The most distinctive residue at this site is a phenylalanine just behind the target's first methionine, an aromatic, greasy side chain in a loop at the very start of the chain. The target is TsaE, the tRNA threonylcarbamoyladenosine biosynthesis protein, from the Parcubacteria group, and the binder is an 81-residue minibinder. Every structure and every binding effect described here is computed; none has been measured.

Target sequence: MFERLEIVTKTADETKKTAAALGIELKRERRQINALIIALEGHLGSGKTTFIQGLAEGMGVKENVLSPTFLILKQFFLKSGRYKNLYHIDAYRLKNPGEMIELGFKDLINDPENIIVIEWADKIRKILLKDTIWIKFYNLGGDKRKILINLKLKIQNSKP

Starting binder, the first template: MDEENKQQRKQAKEVVEEFKDSDDPETRAELASIKKELKKFDKAAEKNDEDDVFAVILVLILLIIHLILRRRVRVIDDDDD

That phenylalanine is F2. In the starting model, V15 on binder helix 1 and I68 on binder helix 3 pack against it. Helix 1 also places acidic residues near the target's K10 and K144, while helix 3 carries a greasy face and R72, which pairs with the target's E29.

The first mutant makes one change on helix 1, N5->D, and its computed binding stays about level, so the template stands. N5 has no steady contact with the target. D5 forms a salt bridge with the target's K10, as opposite charges should, but the binder's D2 already pairs with that lysine, so the extra charge may add little.

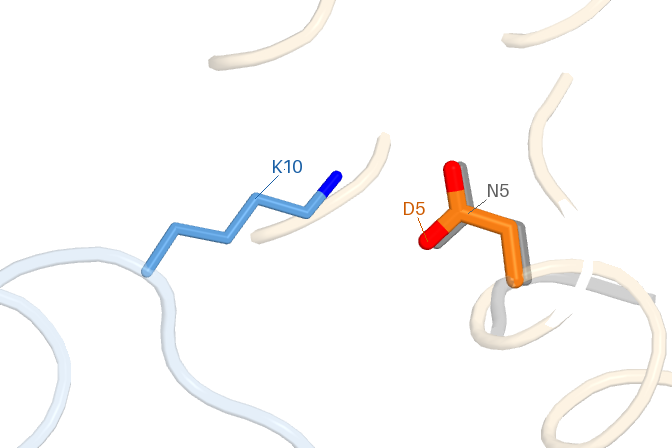
N5->D beside the target's K10, with the old side chain in gray, the new one in orange and the target in blue. Only one of the repeated predictions is pictured each time, with dashes for its possible hydrogen bonds; the description keeps to bonds found in a majority of the models.

The next mutant carries V75->A, near the end of helix 3. It is predicted to bind about as tightly as the template, which is kept. V75 makes no steady contact, and A75 only grazes the target's K154 and I155. Trimming a side chain that does little probably costs little.

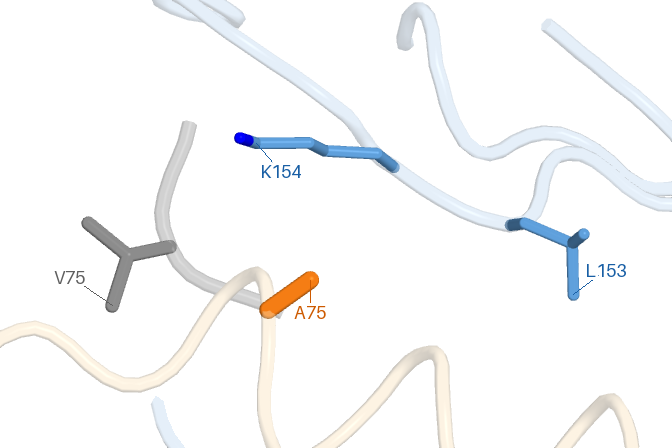
V75->A near the target's L153 and K154, with the old binder laid onto the new pose.

Four changes come together in the next mutant: Q11->N on helix 1, and F54->N, I68->G and R72->H on helix 3. The combination is predicted to weaken binding drastically, and the template is retained. In the template, Q11 hydrogen-bonds to the backbone of E6, F54 packs on the target's E14, I68 covers F2 and L151, and R72 pairs with E29. The mutant's predicted pose is too uncertain to read new contacts from. Losing greasy surface and a strong positive charge together may be the cause, but the four can't be separated.

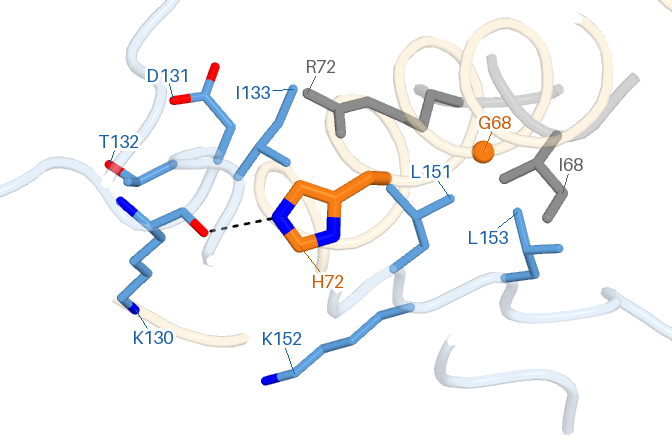
R72->H and I68->G near the target strand and loop from K130 to I133 and L151 to L153.

V73->Q, on helix 3, is the next change. It is predicted to strengthen binding, and Q73 joins the template. V73 merely grazes K154, whereas Q73 packs on R30 and hydrogen-bonds to its backbone. A polar side chain probably suits this spot better than valine, though the whole pose also shifts, so some of the gain may arise elsewhere.

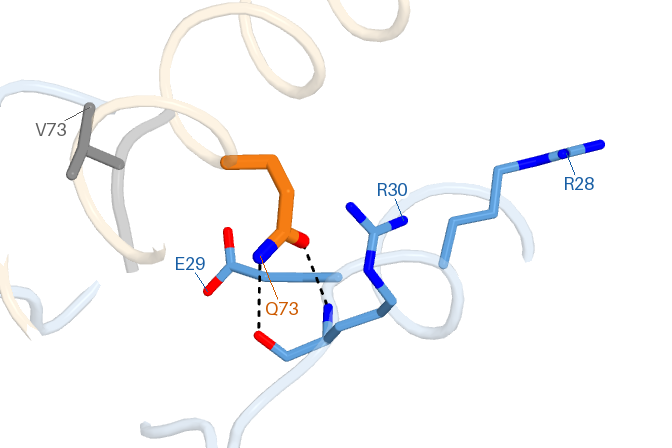
V73->Q beside the target's R28, E29 and R30, with the old binder laid onto the new pose.

Now R72->Y, alone on helix 3: the mutant is predicted to bind far more weakly, and the template keeps its arginine. R72 forms a salt bridge with E29, hydrogen-bonds to the backbones of D131 and L151, and packs on I133 and L153. Y72 keeps only greasy contact, with L153 and I155. Tyrosine has no positive charge to offer E29, which likely explains much of the loss.

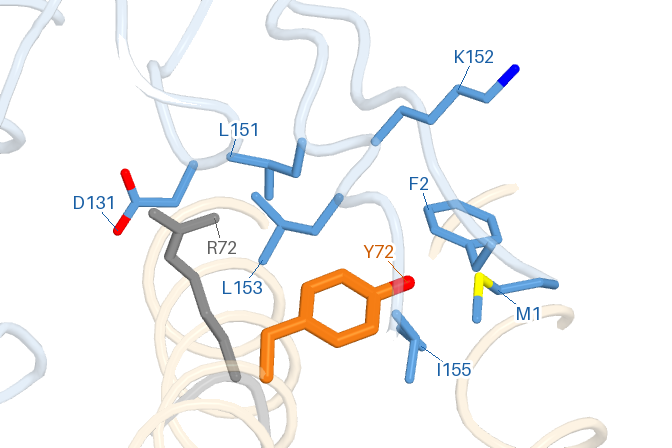
R72->Y near the target's M1, F2, D131, L151, K152, L153 and I155.

On helix 1, the next mutant pairs E4->M with Q8->R. Together they are predicted to destabilize the complex severely, so neither is kept. E4 has a salt bridge with the target's K144; M4 still packs on V8 but leaves that lysine unpaired. R8 gains a salt bridge with E6, yet the binder's D2 loses its own with K10. The missing charge at position 4 may matter, but the two changes aren't isolated.

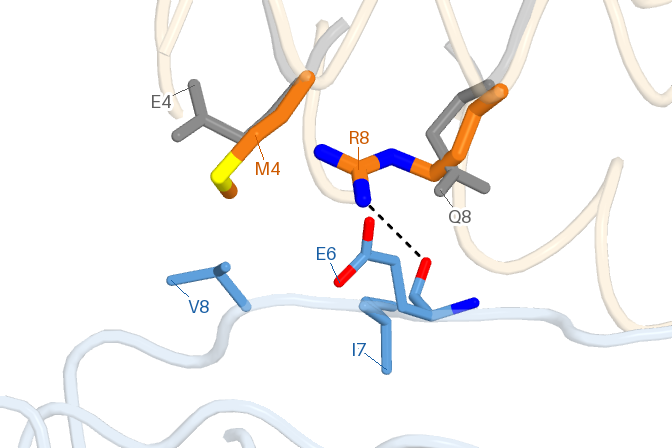
E4->M and Q8->R against the target's E6, I7 and V8, with the old binder laid onto the new pose.

The following mutant combines Q8->Y on helix 1 with F54->L, I61->M and I68->M on helix 3. Computed binding goes down sharply, and the template is untouched. Y8 packs on I7 and hydrogen-bonds to the backbone of V8, M61 reaches L5 and I7, and M68 still covers F2 and L151. L54, however, loses F54's contact with the target's E14. These contacts don't account for so large a drop.

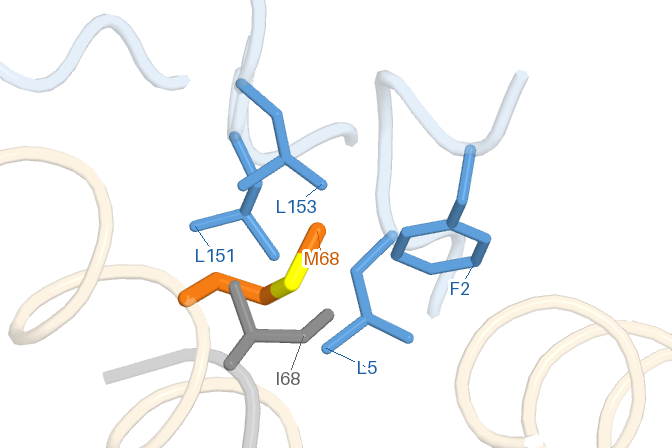
I68->M near the target's F2, L5, L151 and L153.

E4->R reverses the charge at position 4 on helix 1. This mutant is predicted to bind more tightly, and R4 enters the template. The salt bridge with K144 goes, but the arginine forms one with the target's E14 and hydrogen-bonds to the backbone of V8. It also lies near K10, a like charge, while the binder's E50 now pairs with that lysine. Finding an acidic partner plausibly makes up for leaving K144.

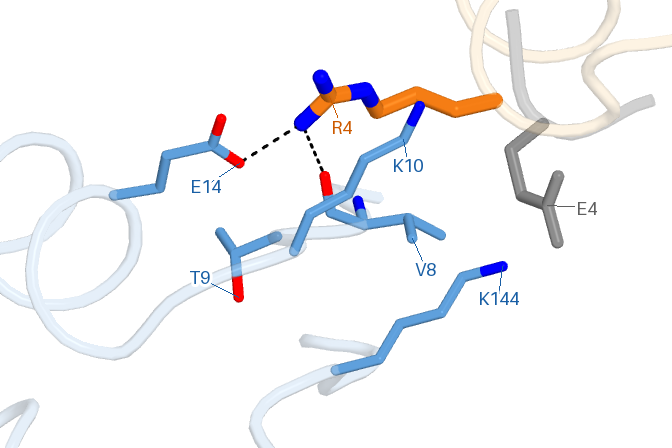
E4->R among the target's V8, T9, K10, E14 and K144.

Next come Q11->S and E18->T, both on helix 1. Computed binding is essentially unchanged, and the template stays. S11 retains the hydrogen bond to the backbone of E6 but gives up Q11's packing on F2 and L5, while T18 swaps E18's contact with M1 for one with F2. The smaller serine covers less, and T18's contact with F2 may offset part of that.

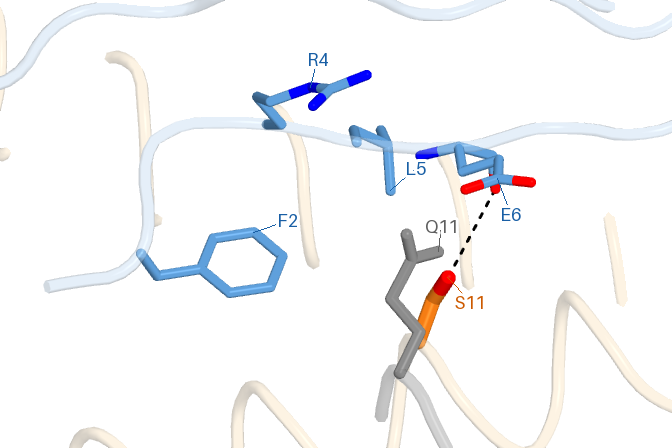
Q11->S near the target's F2, R4, L5 and E6.

Position 73 on helix 3 returns with Q73->K. No clear difference in binding is predicted, so glutamine remains. K73 only brushes R30 and Q32, without the hydrogen bond to R30's backbone. That the result holds level suggests this bond isn't decisive, and that several polar side chains may serve here.

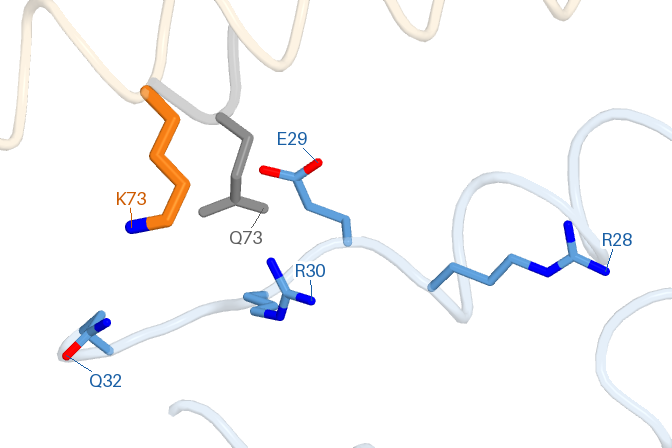
Q73->K near the target's R28, E29, R30 and Q32.

Another mutant joins Q8->M on helix 1 to I76->L on helix 3. The pair is predicted to stabilize the complex, and both go into the template. M8 gives up Q8's hydrogen bond to the backbone of E6 and lightly touches L5, E6 and I7. L76 moves off E29 and packs on D131 and L153. More greasy contact with L153 may help, but the gain belongs to the pair.

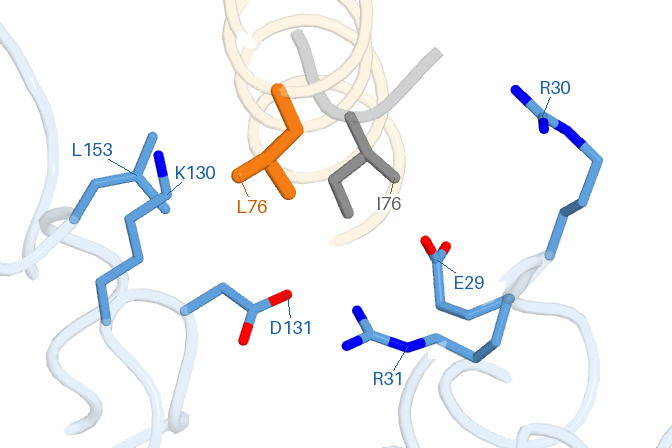
I76->L near the target's E29, R30, R31, K130, D131 and L153.

I68->M, on helix 3, is then tried alone. Computed binding barely moves, and the template keeps isoleucine. M68 still packs on F2 and L151 and also reaches the target's E3 and R4, but the binder's I61 loses L5. The longer, flexible side chain probably trades one contact for another.

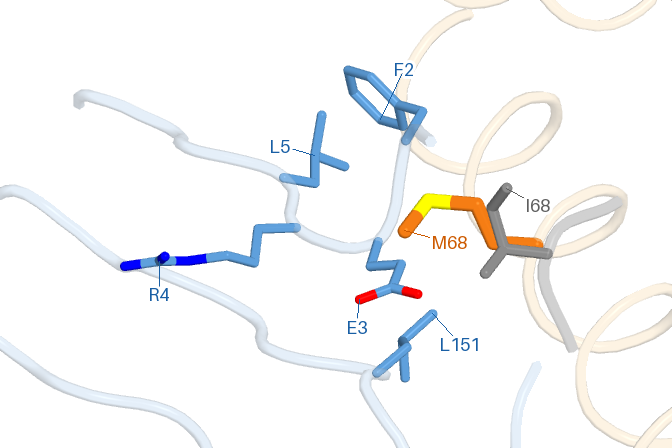
I68->M among the target's F2, E3, R4, L5 and L151.

I68->M reappears with R4->D and V15->A on helix 1 and L62->S on helix 3. This mutant is predicted to strengthen binding, and all four changes become part of the template. D4 gives up the salt bridge with the target's E14 for one with K144. A15 still touches F2, S62 only grazes A21 and E25, and M68 again reaches E3 and R4. The acid's match with K144 is a reasonable contributor, but nothing isolates it.

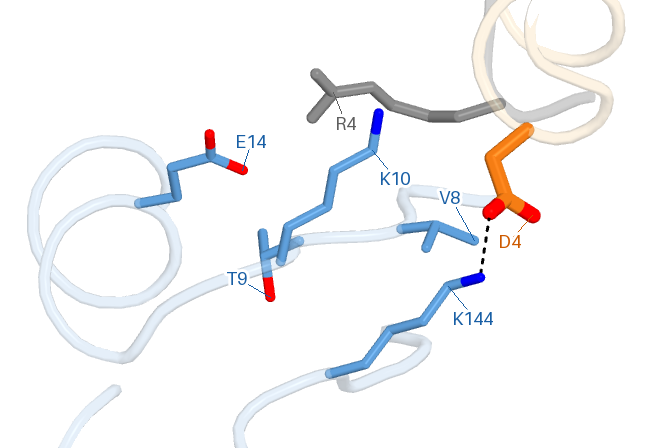
R4->D among the target's V8, T9, K10, E14 and K144.

I65->F enlarges a greasy residue on helix 3. The mutant is predicted to bind about as well as the template, which doesn't change. F65 keeps I65's contacts with L5, L22, E25 and I149 and adds L26 and L151, but the binder's R72 no longer packs on E29 and H66 leaves R28. The added bulk seems to be offset by losses nearby.

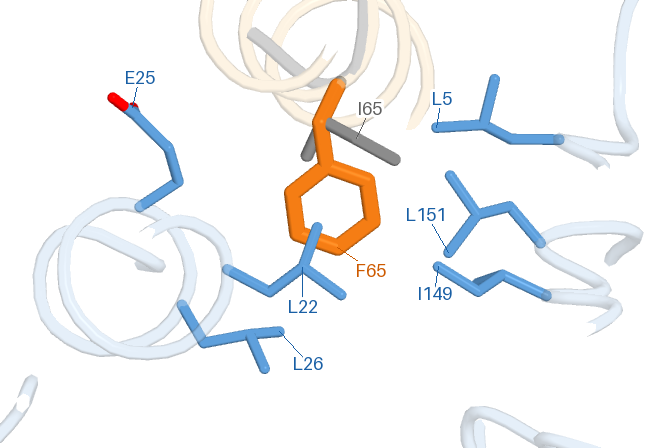
I65->F among the target's L5, L22, E25, L26, I149 and L151.

Two more helix 3 changes, H66->K and V75->I, arrive together. Predicted binding holds steady, and neither is adopted. K66 replaces H66's hydrogen bond to E25 with a salt bridge but sits close to R28, a like charge, which may cancel the benefit. I75 packs on L153 just as V75 does.

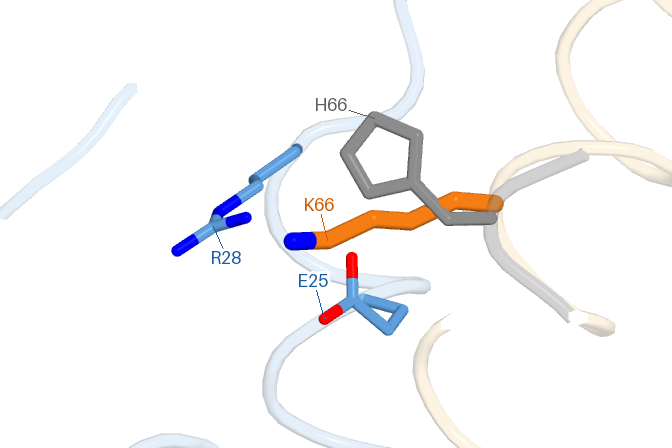
H66->K beside the target's E25 and R28.

The next mutant has E14->T and E18->K on helix 1, with F54->Y and D79->Y on helix 3. It is predicted to weaken binding, and the template is left alone. T14 only grazes F2, where the binder's E14 packs. K18 loses E18's hydrogen bond to the backbone of F2, Y54 loses F54's contact with K17, and Y79 gains I155. Weaker contact around F2 may contribute, though the four changes can't be told apart.

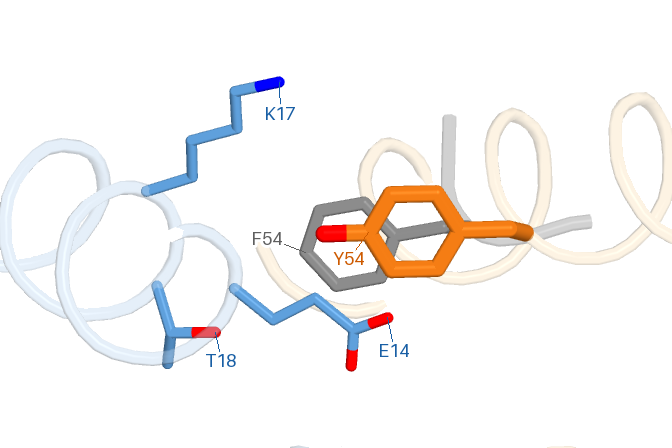
F54->Y near the target's E14, K17 and T18.

The best design overall is therefore the template carrying D4, M8, A15, S62, M68, Q73 and L76, and it is predicted to bind far more tightly than the starting binder.

Final binder: MDEDNKQMRKQAKEAVEEFKDSDDPETRAELASIKKELKKFDKAAEKNDEDDVFAVILVLISLIIHLMLRRRQRVLDDDDD

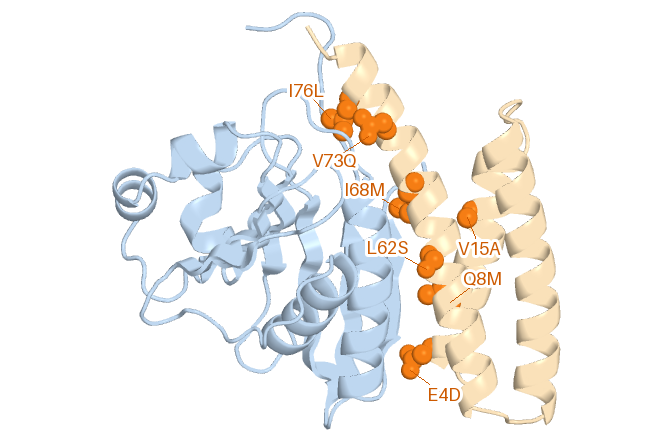
The whole final complex, with the target in pale blue, the binder in pale orange and the side chains that differ from the start as orange spheres.

What this target wants, as far as the predictions go, is a greasy helix 3 with charges placed at its edges. Position 72 gives the clearest lesson: the models favor arginine, which pairs with E29, and tyrosine alone costs a great deal. Position 73 favors a polar side chain over valine, with glutamine and lysine about equal.

Position 4 lies between the target's K10 and K144 on one side and its E14 on the other. Glutamate, arginine and aspartate each find a salt bridge there; methionine finds none, and it appears only in a much weaker pair. A charge with a partner looks like the safer choice.

Around F2, L5 and L151, greasy side chains at 65 and 68 are favored. Isoleucine and phenylalanine are level at 65, as are isoleucine and methionine at 68, so filling more space isn't a gain in itself. Leucine at 76 and methionine at 8 are favored only as a pair.

F54 packs near the target's E14 and K17, and every mutant that replaces it is predicted to do worse, but always alongside other changes, so keeping it is prudent rather than proven. The predictions advise most clearly against removing the charge at 72, and more tentatively against leaving position 4 uncharged or changing several contact residues at once.